# Side-chain substitutions in a minibinder against a Paraburkholderia lytic transglycosylase domain

The target, a lytic transglycosylase domain-containing protein (possibly just one domain of it): MCGAAYAADDCFNEAAAYQGVNPWILRAVAWYESKGDPDAIHQNANGSIDVGQLQINSIHFGDLAREGVPHRALTDPCVNVYVAAWLLKQKMVKYGNTWRAIGAYHSESPKQRDAYARSIQHVLVGWGQLLPARQTLVADR

The starting 63-residue minibinder: MSILAIISFYIKIRENGRLNLKEKIELLEKKYEKNKDKMSPKDRRFFEMLIRKVKREYEEEKR

Co-folded model of the target and the binder:
């Protein structure tokens, strides 16, 4: 049945438009994080958890609860996408409309941030939504 | 009404086990009509999309 997939697809375009972010970025994050599984839950080494399609981290649960959004709502496919777009927008305000902002959705640690951004780029290249960047030679491997 | 407030109300209605889908739609529409003149076009579009989602589920349940 295409209804659930269609509903999630609608939410990507609309959440992206709402926040002024790229809808293909949101789709790539959902695919990379969970393969689009709205029920995905992952426990991190530091004890935090990631919830839903876009793997929203539990560090945000306090802020969401203050707005009346319990963390259990994050398994709703559309709610997860809208909250994730809202969080990504905050990173874009901080870092500009840059790959650094997309990496910062995952981690503020520069090494993990930049690796995550490259992972999202690879997903988009594979979908034909981003041209391969010209390779910059890296002296240290 | 902020996007998080819209989400909060939507989840409160969706999780109410004492309501069937038709009743959930009616409450969502009532809240929307009461507030739409105070909402931005983006907030209205989002709320309307949530209502359409539940209406589609209701029509599928009837089949």
């Amino acid at each position: 049945m295409c209804g659930a997939a269609y509903a999630a697809d609608d939410c990507f375009n609309e959440a992206a438009a709402y926040q002024g972010v790229n809808p293909w970025i949101l789709r790539a994050v959902a695919w990379y994080e969970s393969k689009g599984d709205p029920d995905a839950i992952h426990q991190n080494a530091n004890g935090s958890i990631d919830v839903g399609q876009l793997q929203i981290n539990s560090i945000h649960f306090g802020d969401l609860a203050r707005e009346g959004v319990p963390h259990r709502a994050l398994t709703d496919p559309c709610v997860n996408v809208y909250v994730a777009a809202w969080l990504l927008k905050q990173k874009m305000v901080k870092y500009g409309n840059t790959w650094r902002a997309i990496g910062a959705y995952h981690s503020e640690s520069p090494k993990q941030r930049d690796a995550y951004a490259r992972s999202i780029q690879h997903v988009l290249v594979g979908w034909g939504q981003l041209l391969p960047a010209r390779q910059t030679l890296v002296a240290d491997r | 009404m902020s996007i998080l407030a819209i989400i909060s109300f939507y989840i409160k209605i969706r999780e109410n086990g004492r309501l069937n889908l038709k009743e959930k739609i009616e409450l969502l529409e009532k809240k929307y009509e009461k507030n739409k003149d105070k909402m931005s076009p983006k907030d209205r579009r989002f709320f309307e999309m949530l209502i359409r989602k539940v209406k589609r589920e209701y029509e599928e349940e009837k089949r």

The site was a mostly helical face of the target, with aromatic Y18, Y82 and W86, small nonpolar A73 and V79, a loop from G68 to P70, and charged residues including E14, E67 and R72. The binder met it with helices 1 and 3. All structures and effects on binding here were computed by a prediction model and should be read as plausible estimates, not measurements.

Each round tested a substitution in the binder against the incumbent, the best design up to that point.

## Round 1: L50M

Binder L50, in helix 3, had no steady contact with the target. L50M was predicted to leave binding about as it was, and the incumbent stayed. Methionine only grazed target C78, while binder Y10 lost its packing on target V79.

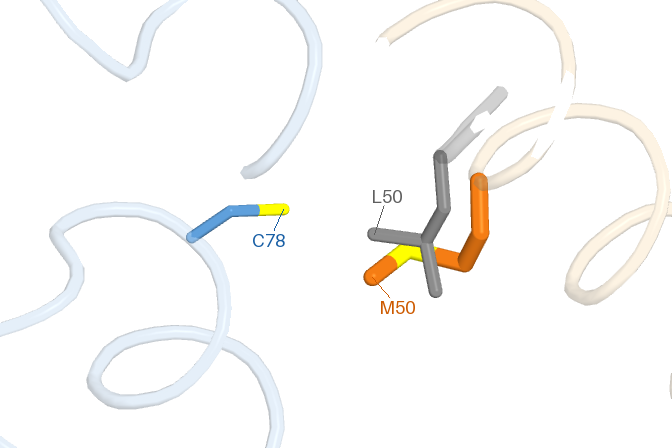
L50M beside target C78, with the old side chain in gray, the new one in orange and target residues in blue. Throughout, dashed lines are the polar contacts of just the one model drawn; some don't hold up in repeat predictions, and the text doesn't count them.

## Round 2: S2H

Binder S2, in the loop before helix 1, just brushed target E67. For predicted binding, S2H was neutral and was not kept. Histidine found no steady partner, suggesting that this position contributed little.

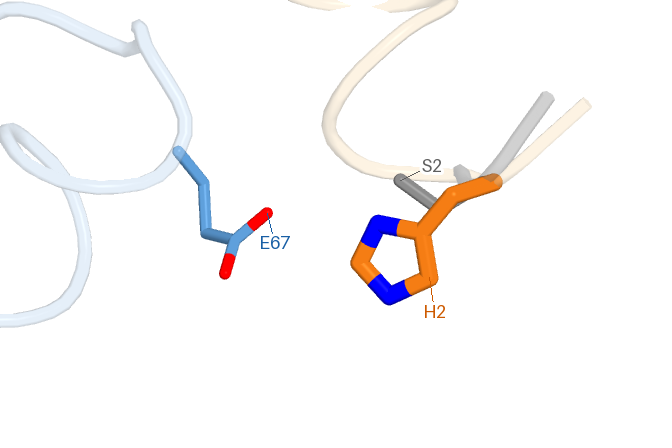
S2H near target E67.

## Round 3: I11V

Binder I11, in helix 1, rested on target P70 and A73. Variant I11V was modelled as a much better binder and became the incumbent.

Valine kept those contacts and added target V79. Binder I7 and L50 gained target Y82, and binder F46 gained target Y18, although some packing on V69 and Y82 was lost elsewhere. Removing a carbon probably let both helices settle more comfortably.

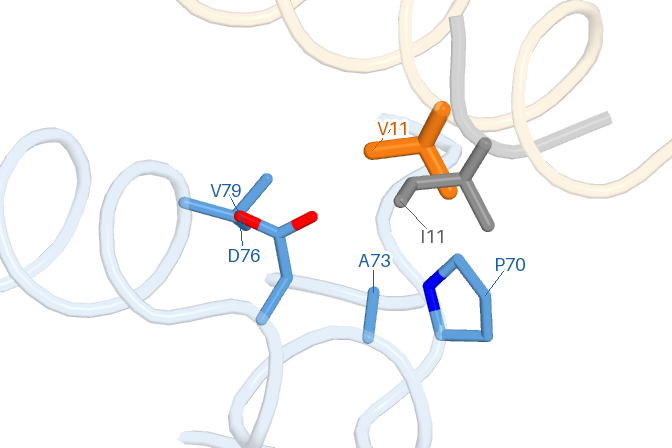
I11V with target P70, A73, D76 and V79.

## Round 4: K42W

Binder K42, in helix 3, lay against target Y18 and hydrogen-bonded to its backbone. The K42W form was expected to grip far less tightly and was dropped. No reliable pose emerged, so the cause was uncertain, but a rigid indole probably could not mimic a flexible chain with a hydrogen-bond donor at its tip.

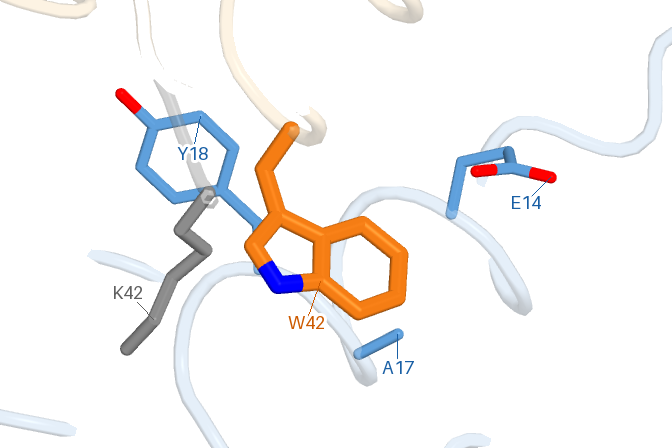
K42W with target E14, A17 and Y18.

## Round 5: L4V

Binder L4, in helix 1, packed against target E67 and W86. Given L4V, the model expected greatly diminished binding, so leucine stayed. Valine still touched E67 but lost W86, apparently being too short. Nearby packing also rearranged, undoing the contacts of binder V11 with target V79 and binder L50 with target Y82.

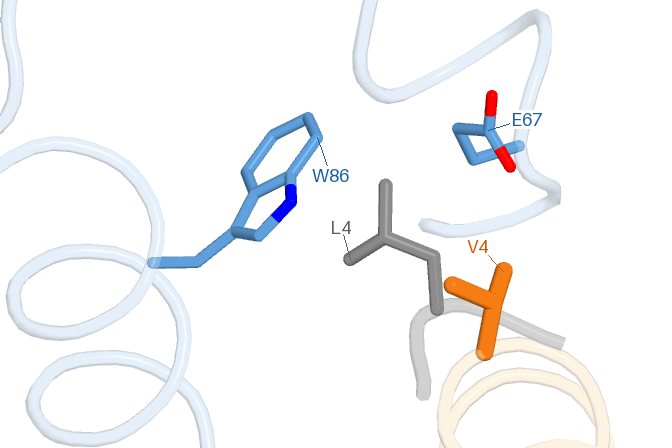
L4V with target E67 and W86.

## Round 6: K53R

Binder K53, in helix 3, lightly touched target D10, C11, E14, C78 and Y82. The predicted interaction suffered with K53R, and lysine stayed. Arginine leaned on target C78 without forming a salt bridge, and several contacts gained in round 3 disappeared. In this setting, the larger group may have disturbed how the helices sat.

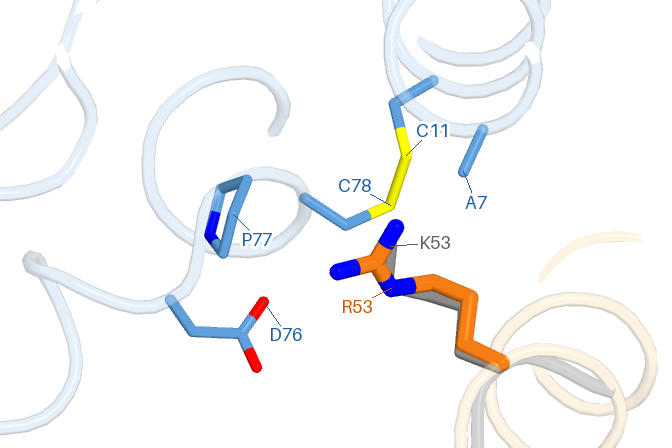
K53R with target A7, C11, D76, P77 and C78, the old binder overlaid on the new pose.

## Round 7: F46Y

Binder F46, in helix 3, packed on target Y18 and Y82. F46Y was predicted to weaken binding sharply and was discarded. The model could not place this variant with confidence. One possibility was that the added hydroxyl had no room, or no hydrogen-bond partner, among the aromatic rings.

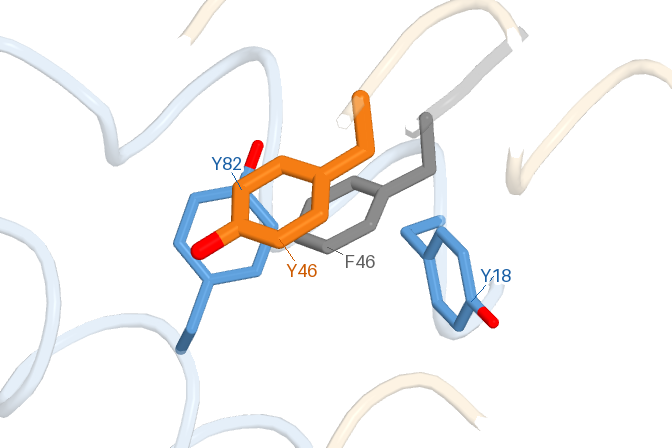
F46Y with target Y18 and Y82.

## Round 8: I7L

Binder I7, in helix 1, sat against target Y82. For computed binding, I7L was beneficial, and it joined I11V in the incumbent. Leucine touched the same residue, so the contacts did not explain the gain. Its shape or its greater helix propensity may have helped.

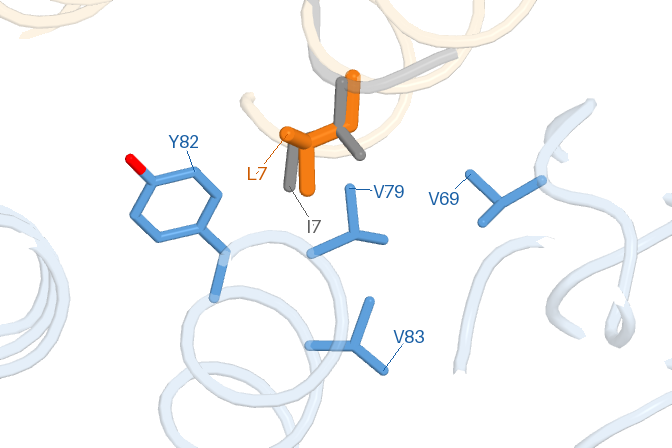
I7L with target V69, V79, Y82 and V83.

## Round 9: L7K

Binder L7 packed on target Y82. Variant L7K behaved in the model as a severely compromised binder and was rejected.

Lysine formed a salt bridge with target E14 and touched C78 and Y82, but the pose shifted and binder S8 lost its hold on target G68. Placing a charge in this nonpolar spot probably cost more than the salt bridge returned.

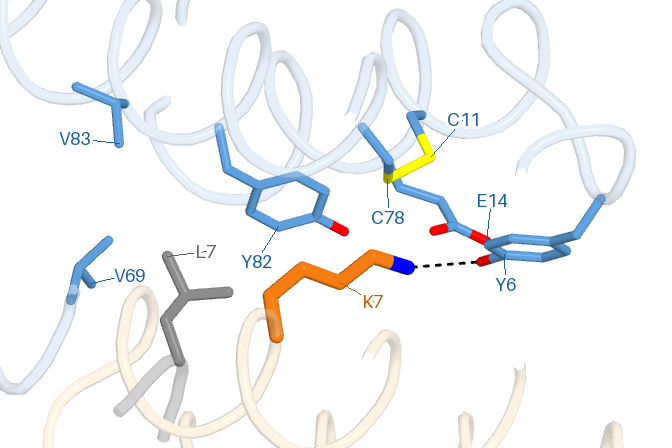
L7K with target Y6, C11, E14, V69, C78, Y82 and V83.

## Round 10: I3Y

Binder I3, early in helix 1, packed against target Y18. The I3Y form was predicted to hold the target more tightly and was carried forward.

Tyrosine spanned target Y18, Y82 and W86 and hydrogen-bonded to the backbone of Y82. Binder L7 also gained target V79, while binder L4 lost target L64. A broad ring with a polar tip seemed well suited to this aromatic cluster.

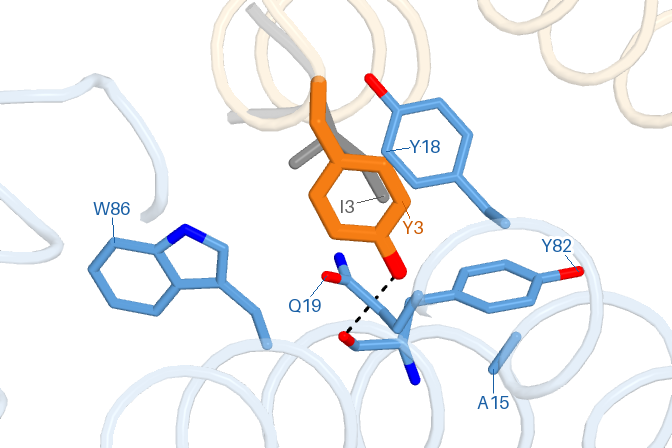
I3Y with target A15, Y18, Q19, Y82 and W86.

## Round 11: K53Y

By now, binder K53 formed a salt bridge with target E14. With K53Y, the model expected much poorer binding, so the incumbent stood. Tyrosine packed on target A7, C11 and C78, and binder R45 paired with E14 instead. Those contacts apparently could not make up for replacing a flexible cation with a bulky neutral ring.

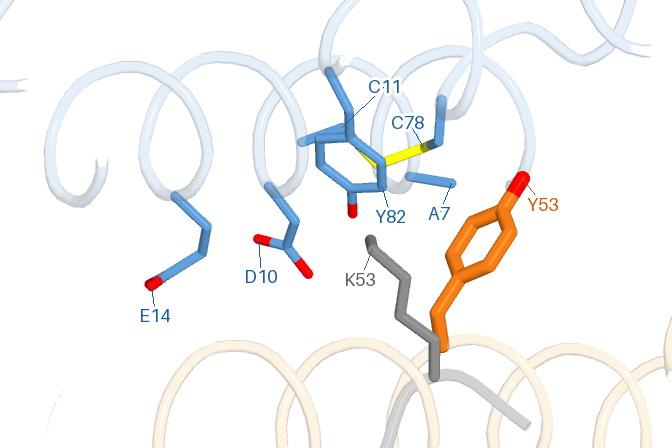
K53Y with target A7, D10, C11, E14, C78 and Y82.

## Round 12: S8Y

Binder S8, in helix 1, nestled against target G68 and hydrogen-bonded to its backbone. The modelled interaction suffered badly with S8Y, and serine stayed. Tyrosine lay on target P70 and A73, leaving G68. Serine's short reach probably allowed a close approach to the loop that a large ring could not.

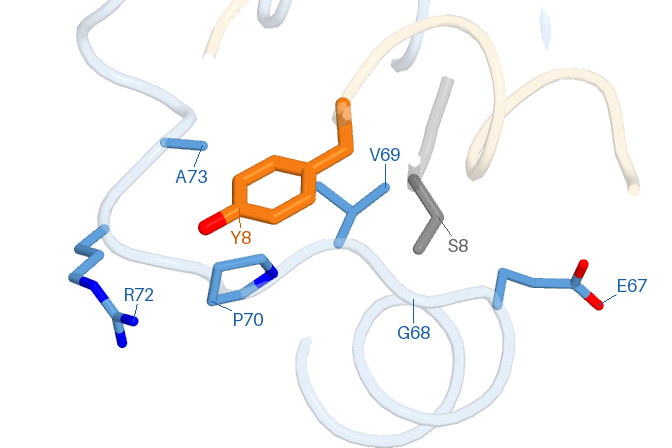
S8Y with target E67, G68, V69, P70, R72 and A73.

## Round 13: M49I

Binder M49, in helix 3, packed on target E14 and Y82. M49I was predicted to strengthen binding and entered the incumbent. Isoleucine kept E14 and gave up Y82, so the contacts offered no clear explanation. A compact, less flexible side chain may simply have fitted better.

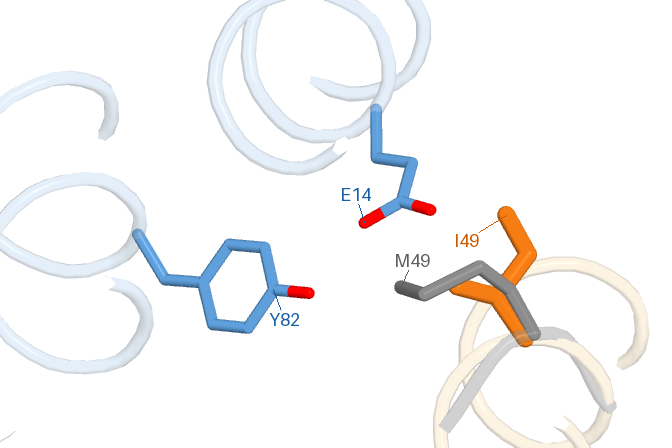
M49I with target E14 and Y82.

## Round 14: K53R

Binder K53 still paired with target E14, and the incumbent had acquired I7L/I3Y/M49I since round 6. For predicted binding, K53R was neutral this time, and lysine was retained.

Arginine kept the salt bridge, packed on target C78, and hydrogen-bonded to Y82 and the backbone of A7. Reaching E14 may have been why it was now tolerated, though the extra bonds brought no clear gain.

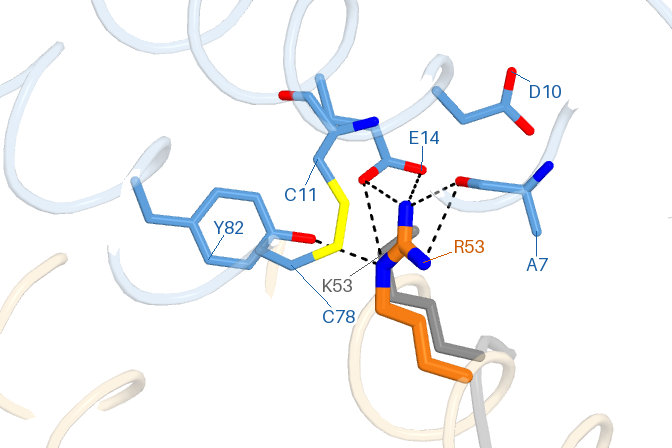
K53R with target A7, D10, C11, E14, C78 and Y82.

## Round 15: K42R

Binder K42 still packed on target Y18 and bonded to its backbone. Variant K42R was computed to be about equivalent to the incumbent and was not adopted. Arginine reproduced both interactions, consistent with a preference for a long, flexible donor here.

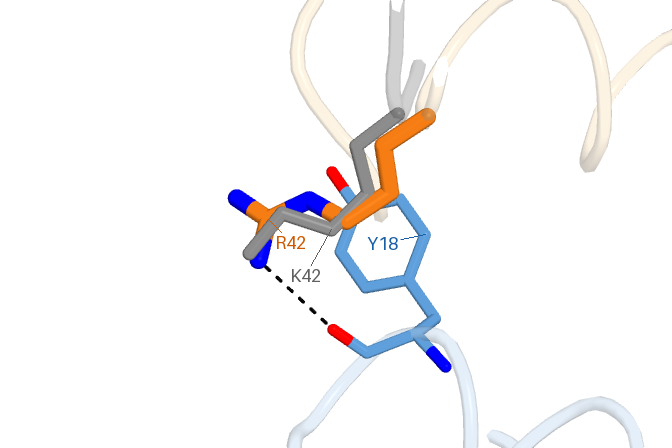
K42R beside target Y18.

## Round 16: Y3L

Binder Y3 covered target Y18, Y82 and W86 and bonded to the Y82 backbone. The Y3L form was expected to grip far more weakly, so tyrosine stayed.

Leucine retained Y18 and W86, and its backbone hydrogen-bonded to Y18, but it lost Y82 entirely, as did binder L7 and L50. Like the earlier isoleucine, it probably lacked the reach to tie the aromatic cluster together.

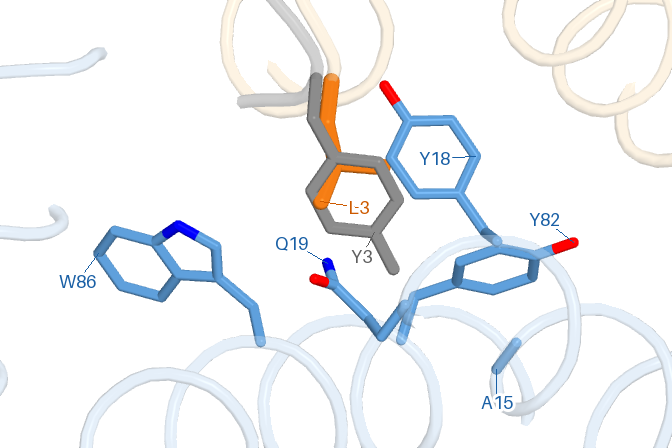
Y3L with target A15, Y18, Q19, Y82 and W86.

## Round 17: L7G

Binder L7 now rested on target V79 and Y82. Given L7G, the model expected reduced binding, and leucine was kept. Glycine scarcely reached Y82 and the pose shifted, separating binder S8 from target G68 and binder V11 from target P70. As with L7K, losing the nonpolar side chain seemed to unseat helix 1.

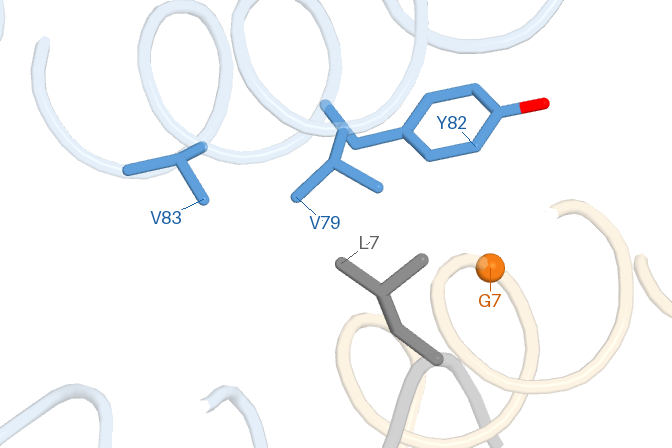
L7G with target V79, Y82 and V83.

## What the target wants from a binder

The best design carried I3Y/I7L/I11V/M49I: MSYLAILSFYVKIRENGRLNLKEKIELLEKKYEKNKDKMSPKDRRFFEILIRKVKREYEEEKR

It was predicted to bind far better than the start, with a confidently modelled interface.

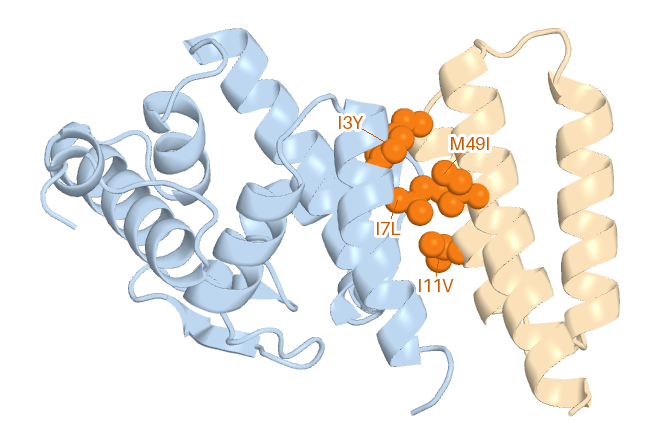
The final complex, with the target in pale blue, the binder in pale orange and the substituted side chains as orange spheres.

The predictions favored close packing around target Y18, Y82 and W86. On the binder, that meant tyrosine at 3, leucine at 4 and 7, and phenylalanine at 46. Along the target's G68 to A73 stretch they favored small side chains, with serine at binder position 8 and valine at 11.

In binder helix 3, they favored isoleucine over methionine at 49, lysine or arginine at 42 for the target Y18 backbone, and a cation at 53 for target E14, with lysine the more dependable. Binder D43 bonded to target Y18, and binder E15 and R56 paired with target R72 and D10, but those positions were never varied. The single substitutions tried at 2 and 50 made little difference.

The predictions argued against bulky aromatics at binder positions 8, 42 and 53, a hydroxyl on the ring at 46, shorter side chains at 3 and 4, and lysine or glycine at 7.